Interface edits in a minibinder designed against a clostridial DUF3783 protein

Target, a DUF3783 domain-containing protein from Clostridia: MSKLLLINITDADKIRRLVSPMNIPAETVHPSDFDKTLVSLASARQKETPVPIGTDASIFKDSLLIFCDVPEKKFDKILFKLRQSKISVDYKAILTPTNSKWTVKRLMLELGREHAAFISMHKG

Starting minibinder, 87 residues: PSEAEREFEELFRRLEKYKDNPNYSKLYQLMRELYEAYRRGAPKEELERMLDELFEEALEALNDAYTTRQRPFKEAVEVLHRMVKAR

The site centres on a target strand, Lys92 to Ile94, and the nonpolar side chains of Phe67, Phe75 and Leu79. One flank presents Glu72, Asp76, Phe80 and Arg83, and the other runs from Trp102 through Glu114 and Phe118 to His122. The binder lays the loop between its third and fourth helices along the strand, while those helices and an earlier loop meet the flanks. All structures and binding effects described here are computed predictions, not experimental measurements. Edited residues always belong to the binder, and their contact partners to the target.

The first design carries K26D, D64V and T68P. Loop residue Asp64 only grazes target Phe75 and the strand, and Lys26 and Thr68 have no stable partner. Predicted affinity increases greatly, and this design becomes the template, the basis for further edits. Val64 nestles among target Phe67, Phe75, Leu79 and the strand, while binder Ala65 replaces Asn63 in backbone pairing, bonding to Lys92 and Ile94. Exchanging a charge for a compact nonpolar group probably seats the loop, although the three edits are not separated.

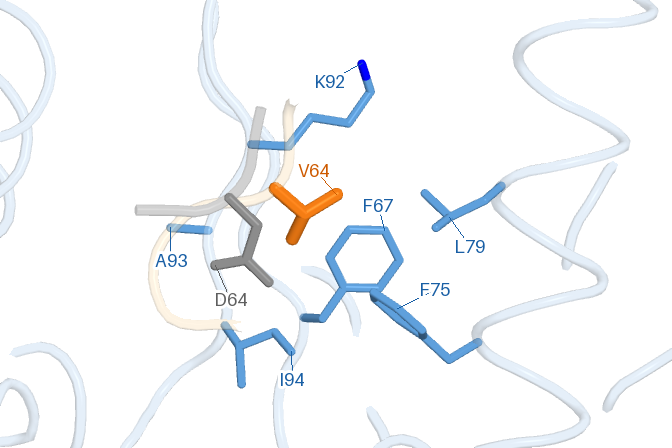
D64V beside target Phe67, Phe75, Leu79 and Ile94, with the old side chain gray, the new one orange and target residues blue. Each close-up shows one of several predicted models, with close polar atoms joined by dashes; the discussion ignores those that don't recur across predictions.

V64Y and Y66H alter that valine and a tyrosine that lies against target Ala93, Trp102, Leu107 and Leu111 and hydrogen bonds to Glu114. The design is expected to be a weaker binder than the template. Tyr64 leaves the pocket for His115, His66 retains only Trp102 and Glu114, and the backbone bond to Ile94 disappears. Tyrosine may be too large for the pocket.

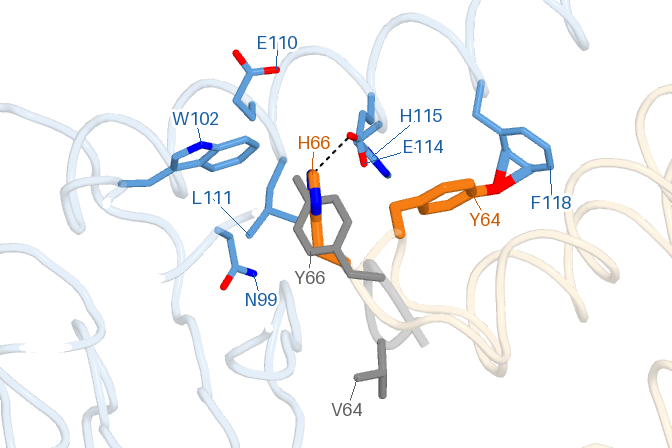
Y66H and V64Y with target Trp102, Glu114 and His115.

N23M and H81V replace two hydrogen bond partners of the target backbone: Asn23 bonds to Asp76 and Phe80, and His81 to Met121. Predicted affinity decreases. Met23 touches Leu79 and Val81 touches Met121, but neither side chain can donate a hydrogen bond, which plausibly explains the loss.

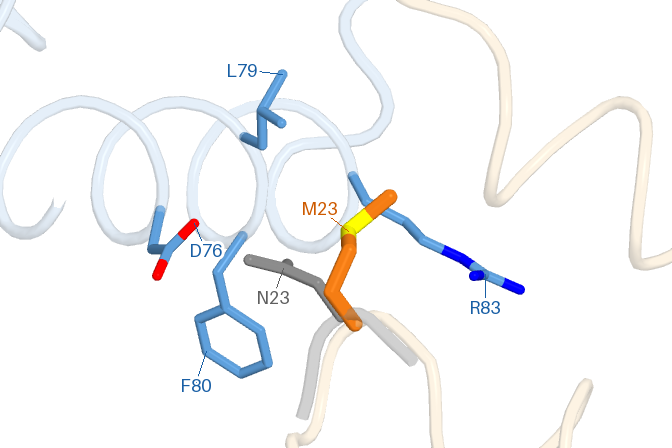
N23M with target Asp76, Leu79 and Phe80.

The next design combines F55Q, A61Y and A65Q. Phe55 rests on target Phe118, Ile119 and His122, Ala61 skims Arg83, and Ala65 pairs with the strand. A weaker binder is expected. Tyr61 gains a hydrogen bond to Arg83, and Gln65 keeps the pairing and reaches Leu111. Gln55 bonds to the Phe118 backbone but gives up Ile119, so reduced nonpolar coverage may outweigh the gains.

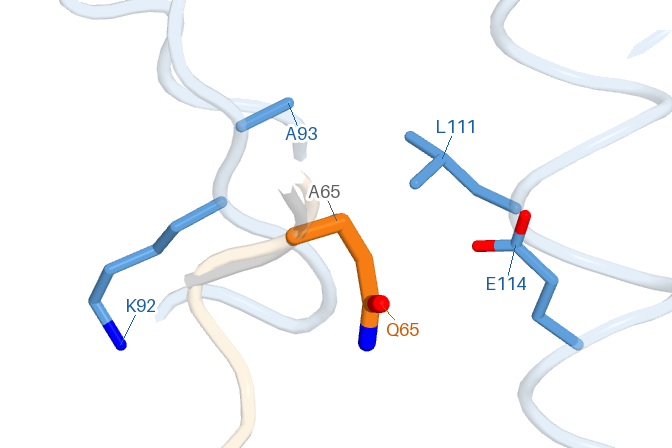
A65Q with target Lys92, Ala93 and Leu111.

E57R, Y66E and E78D change a salt bridge partner of target Arg83, the tyrosine beside Trp102, and a glutamate at the edge of Met121. Predicted affinity decreases. Arg57 now sits near Arg83, and Glu66 near Glu114, having traded the ring's contacts for Thr96. Repulsion between like charges and lost packing are both likely contributors.

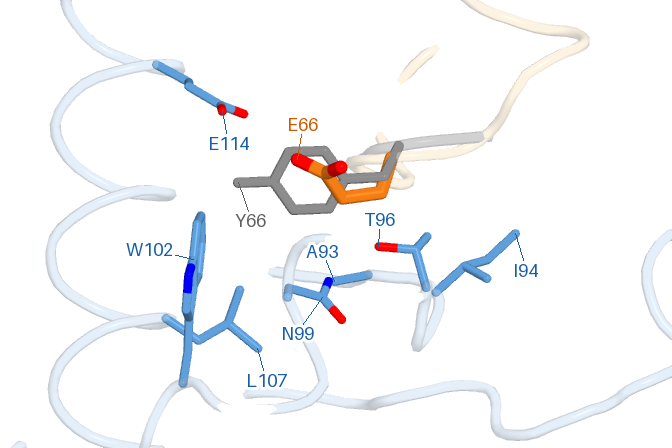
Y66E with target Thr96, Trp102 and Glu114.

In the design with L27I and T67N, the original Leu27 has no lasting target contact, while Thr67 lies against Phe75 and Ile94. Predicted affinity increases, and both edits enter the template. Asn67 keeps the same partners and Ile27 acquires none. Elsewhere binder Glu60, Lys74 and Glu78 gain packing and Asp52 loses a hydrogen bond, but contacts at the edited positions do not explain the improvement.

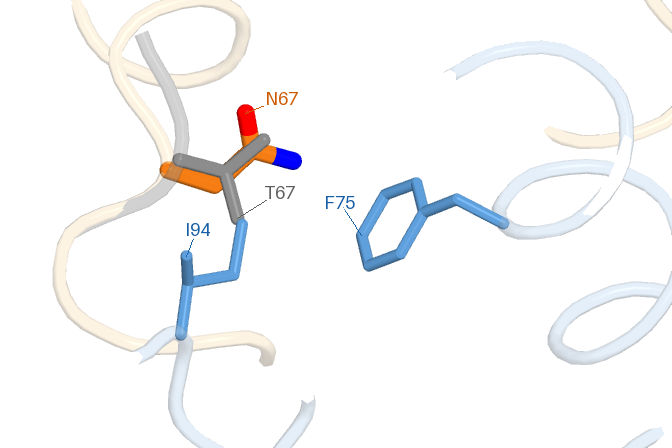
T67N with target Phe75 and Ile94.

F12M, P72L, E78K and H81N follow. Phe12 and Pro72 lack stable target partners, Glu78 touches Met121, and His81 now only brushes Met121 and His122. This design is expected to be a stronger binder and becomes the template. Asn81 hydrogen bonds to the Met121 backbone, Lys78 still touches Met121, and Met12 and Leu72 remain without partners. The new bond may help, as may removing a proline from the fourth helix, but no edit is isolated.

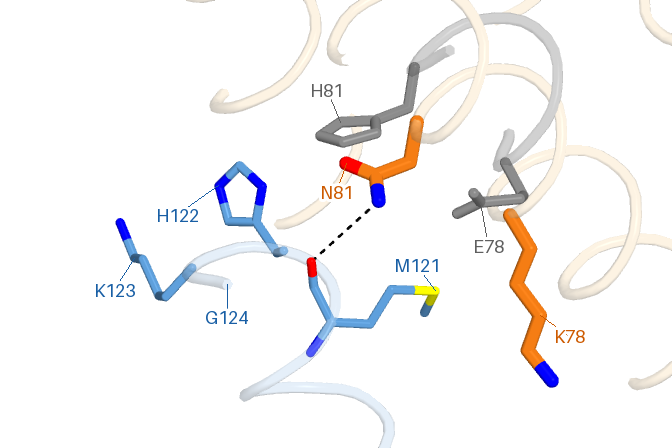
H81N and E78K with target Met121 and His122.

Another design makes N23V, F55H, N63Q and N81Y. Asn23 and Asn81 bond to the target backbone, Phe55 covers Phe118, Met121 and His122, and Asn63 lightly contacts Lys92. Predicted affinity decreases. Gln63 and Tyr81 form hydrogen bonds to Lys92 and His122, respectively, but the asparagines' bonds to the backbone are gone and His55 misses Met121. These losses probably outweigh the additions.

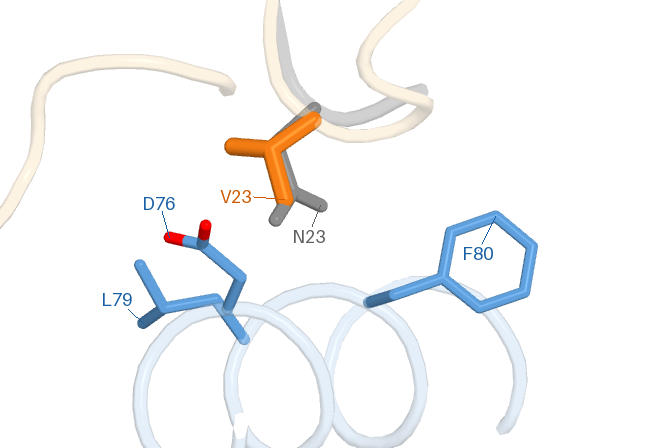
N23V with target Asp76, Leu79 and Phe80.

N21K and N81Y replace asparagines that bond to target Asp76 and the Met121 backbone. Predicted affinity is essentially unchanged, and the template is retained. Lys21 finds no regular partner, while Tyr81 lies against Met121 and bonds to His122. Unless the effects cancel, both edits are tolerated, which points to the other edits for the preceding decrease.

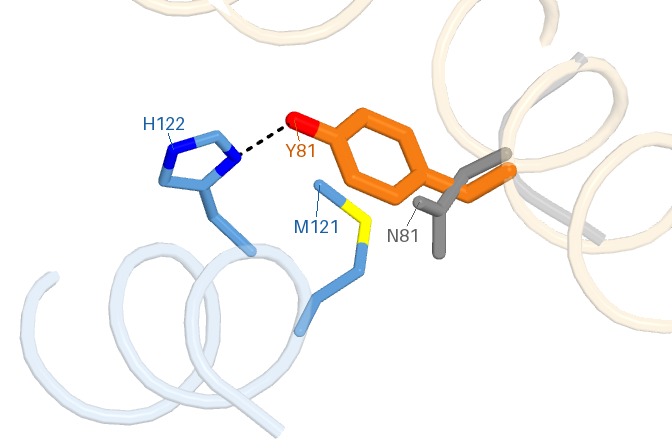
N81Y with target Met121 and His122.

L59Y, N63E, Y66I and N67F fall in and near the central loop. Leu59 touches target Phe118, Asn63 grazes Lys92, Tyr66 spans the Trp102 patch, and Asn67 meets Phe75 and Ile94. The result is expected to be a much weaker binder. Tyr59 adds a bond to His122, Glu63 forms a salt bridge with Lys92, and Phe67 of the binder keeps the asparagine's partners. Ile66, however, reaches only Trp102, making loss of the tyrosine a likely cause.

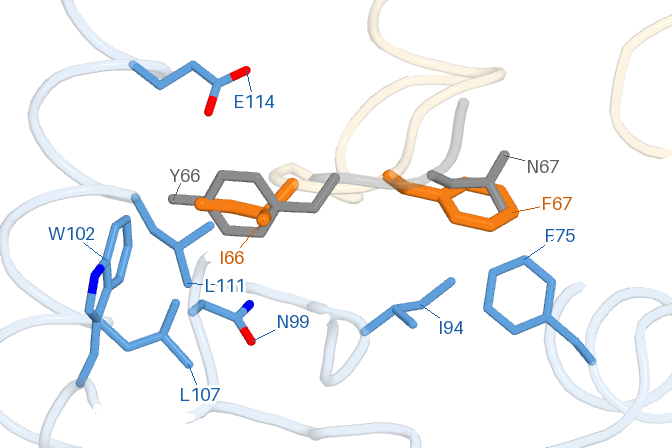
Y66I and N67F with target Phe75, Ile94, Trp102 and Glu114.

N21Q, E57K, V64W and K85T affect, in order, a hydrogen bond to target Asp76, the Arg83 salt bridge, the pocket contacts and a bond to the His122 backbone. Predicted affinity decreases sharply. No reliable binding arrangement emerges, so new contacts cannot be assigned. Tryptophan may overfill the pocket, and Lys57 may repel Arg83.

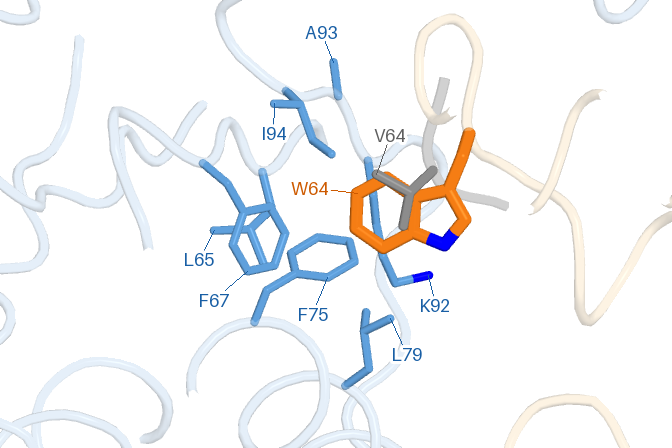
V64W with target Phe67, Phe75, Leu79 and Ile94.

With L51F, N63S and V64N, the residues replaced are a leucine against target His122, an asparagine near Lys92 and the pocket valine. A much weaker binder is predicted. Phe51 adds Met121 and Ser63 skims Asp90 and Tyr91, but Asn64 keeps only Lys92, and binder Ala65 loses its bond to Ile94. Since asparagine is close to valine in size, the pocket appears to need nonpolar character as well as fit.

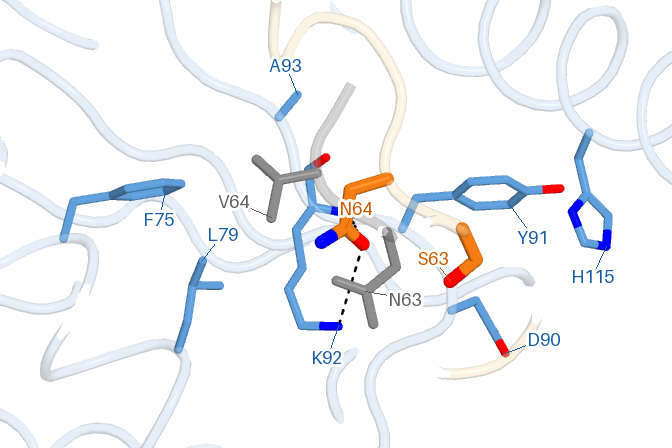
V64N and N63S with target Phe75, Leu79, Tyr91 and Lys92.

N21R, E60Q, R69V and K85N come next. Asn21 bonds to target Asp76, Glu60 leans on Arg83, Arg69 forms salt bridges with Glu72 and Asp76, and Lys85 bonds to the His122 backbone. Predicted affinity stays about level, and the edits are not kept. Gln60 still meets Arg83, while Val69 and Asn85 disengage. Arg21 takes over the salt bridges, possibly compensating for Arg69.

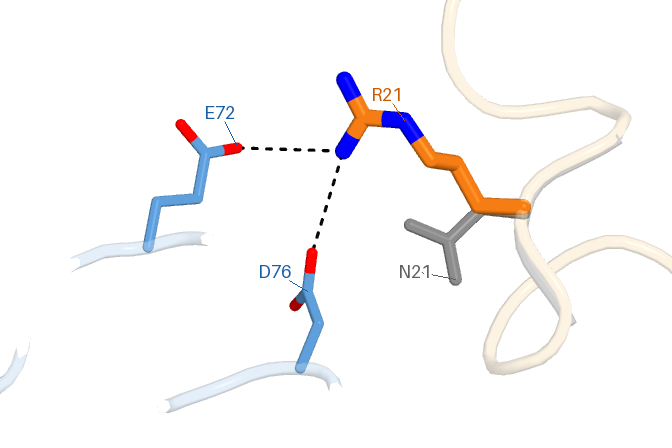
N21R with target Glu72 and Asp76.

N67A, Q70S and K78R change the asparagine against target Phe75 and Ile94, a glutamine just reaching Leu79, and the lysine on Met121. The design is expected to be a weaker binder. Arg78 keeps Met121, but Ala67 loses Phe75, Ser70 has no partner, and binder Tyr66 loses its bond to Glu114. The shorter side chains may support the loop less well.

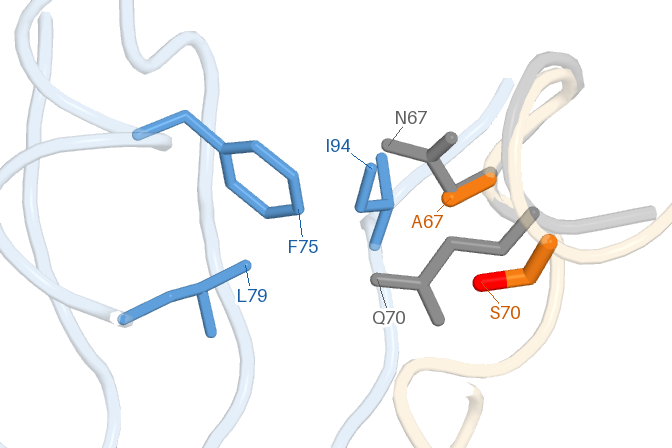
N67A and Q70S with target Phe75, Leu79 and Ile94.

P43S, V64N, N67T and N81H alter a proline without target partners, the pocket valine, the contact with Phe75 and Ile94, and the bond to Met121. Predicted affinity decreases greatly. Ser43 stays unengaged and His81 preserves the bond, but Thr67 loses Phe75. Asn64 bonds to the Lys92 backbone and His115 instead of filling the pocket, and the strand pairing shifts. This again suggests that valine holds the loop in register.

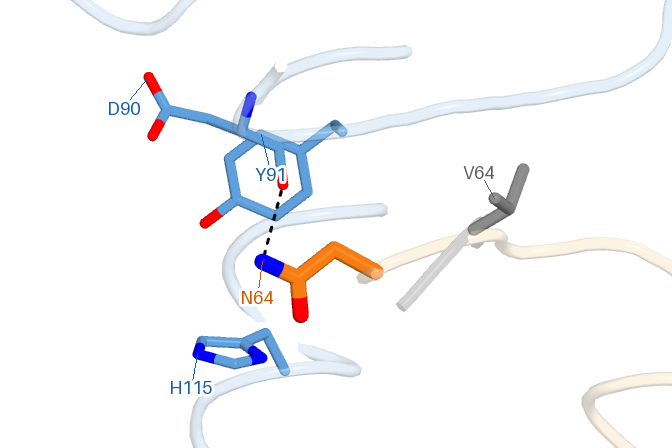
V64N with target Asp90, Tyr91 and His115, the old binder superimposed on the new pose.

F55Y and A58L enlarge two third-helix residues that both touch target Phe118, with Phe55 also meeting Met121 and His122. A much weaker binder is expected. Both new residues keep those partners, although binder Glu60 and Lys85 lose contacts with Arg83 and His122. Crowding is possible, but the contacts do not account for so large an effect.

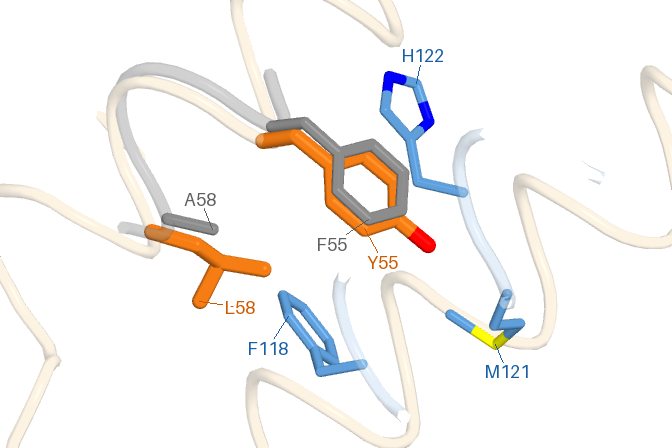
F55Y and A58L with target Phe118, Met121 and His122.

N23F and K85F replace side chains that bond to the target backbone, Asn23 at Asp76 and Phe80 and Lys85 at His122. Predicted affinity decreases steeply. Phe23 lies against Leu79 and Arg83, and Phe85 against Gly124. The added nonpolar contact appears to be a poor substitute for the hydrogen bonds.

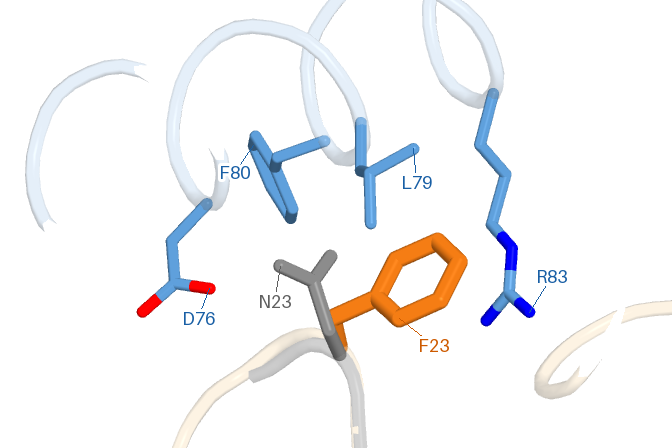
N23F with target Asp76, Leu79, Phe80 and Arg83.

P22V and K85T change a proline resting on target Phe80 and the same lysine. Predicted affinity is about the same, so the template stands. Val22 keeps Phe80, while Thr85 loses the His122 bond. That bond seems dispensable, so the preceding decrease more likely reflects the loss of Asn23 or the bulk of the added rings.

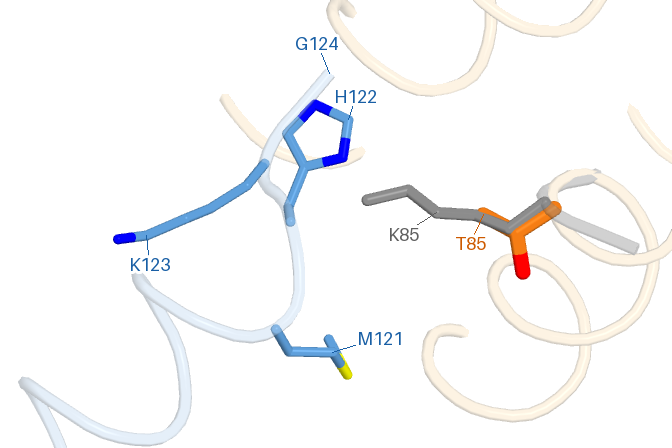
K85T with target His122, Lys123 and Gly124.

The best design overall carries F12M, K26D, L27I, D64V, T67N, T68P, P72L, E78K and H81N. It has a confidently modelled interface and is expected to be a much stronger binder than the starting design.

Final sequence: PSEAEREFEELMRRLEKYKDNPNYSDIYQLMRELYEAYRRGAPKEELERMLDELFEEALEALNVAYNPRQRLFKEAVKVLNRMVKAR

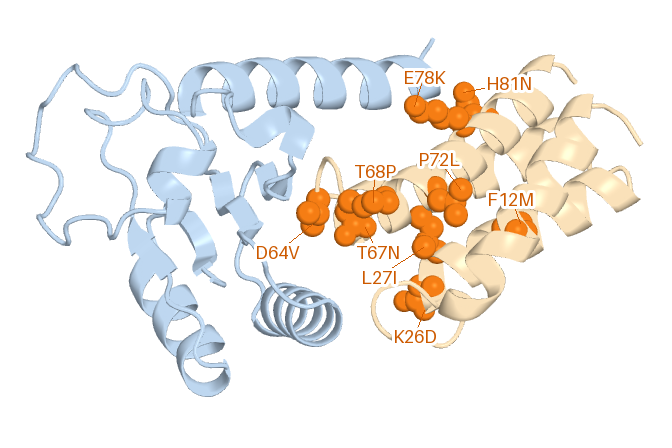
The final complex, with the target pale blue, the binder pale orange and side chains that differ from the start as orange spheres.

Against this target, the predictions favor a central loop with a compact nonpolar residue, Val64, in the pocket, backbone pairing from Ala65 to the strand, and Tyr66 supplying both a broad ring surface and a hydrogen bond to Glu114. On the flanks they favor a small hydrogen bond donor, Asn23, and the pairing of Phe55 with a small Ala58 against target Phe118. Asn67 and Asn81 accompany gains, as part of an interface that also sets an acid near target Arg83 and an arginine near Glu72 and Asp76. Binder positions 21, 22, 81 and 85 tolerate some variation.

Because edits occur in groups, these assignments are inferences. The predictions disfavor polar or bulky aromatic residues at binder position 64, smaller replacements for Tyr66, nonpolar replacements for Asn23, added polarity or bulk around Phe55 and Ala58, and like charges facing target Arg83 or Glu114.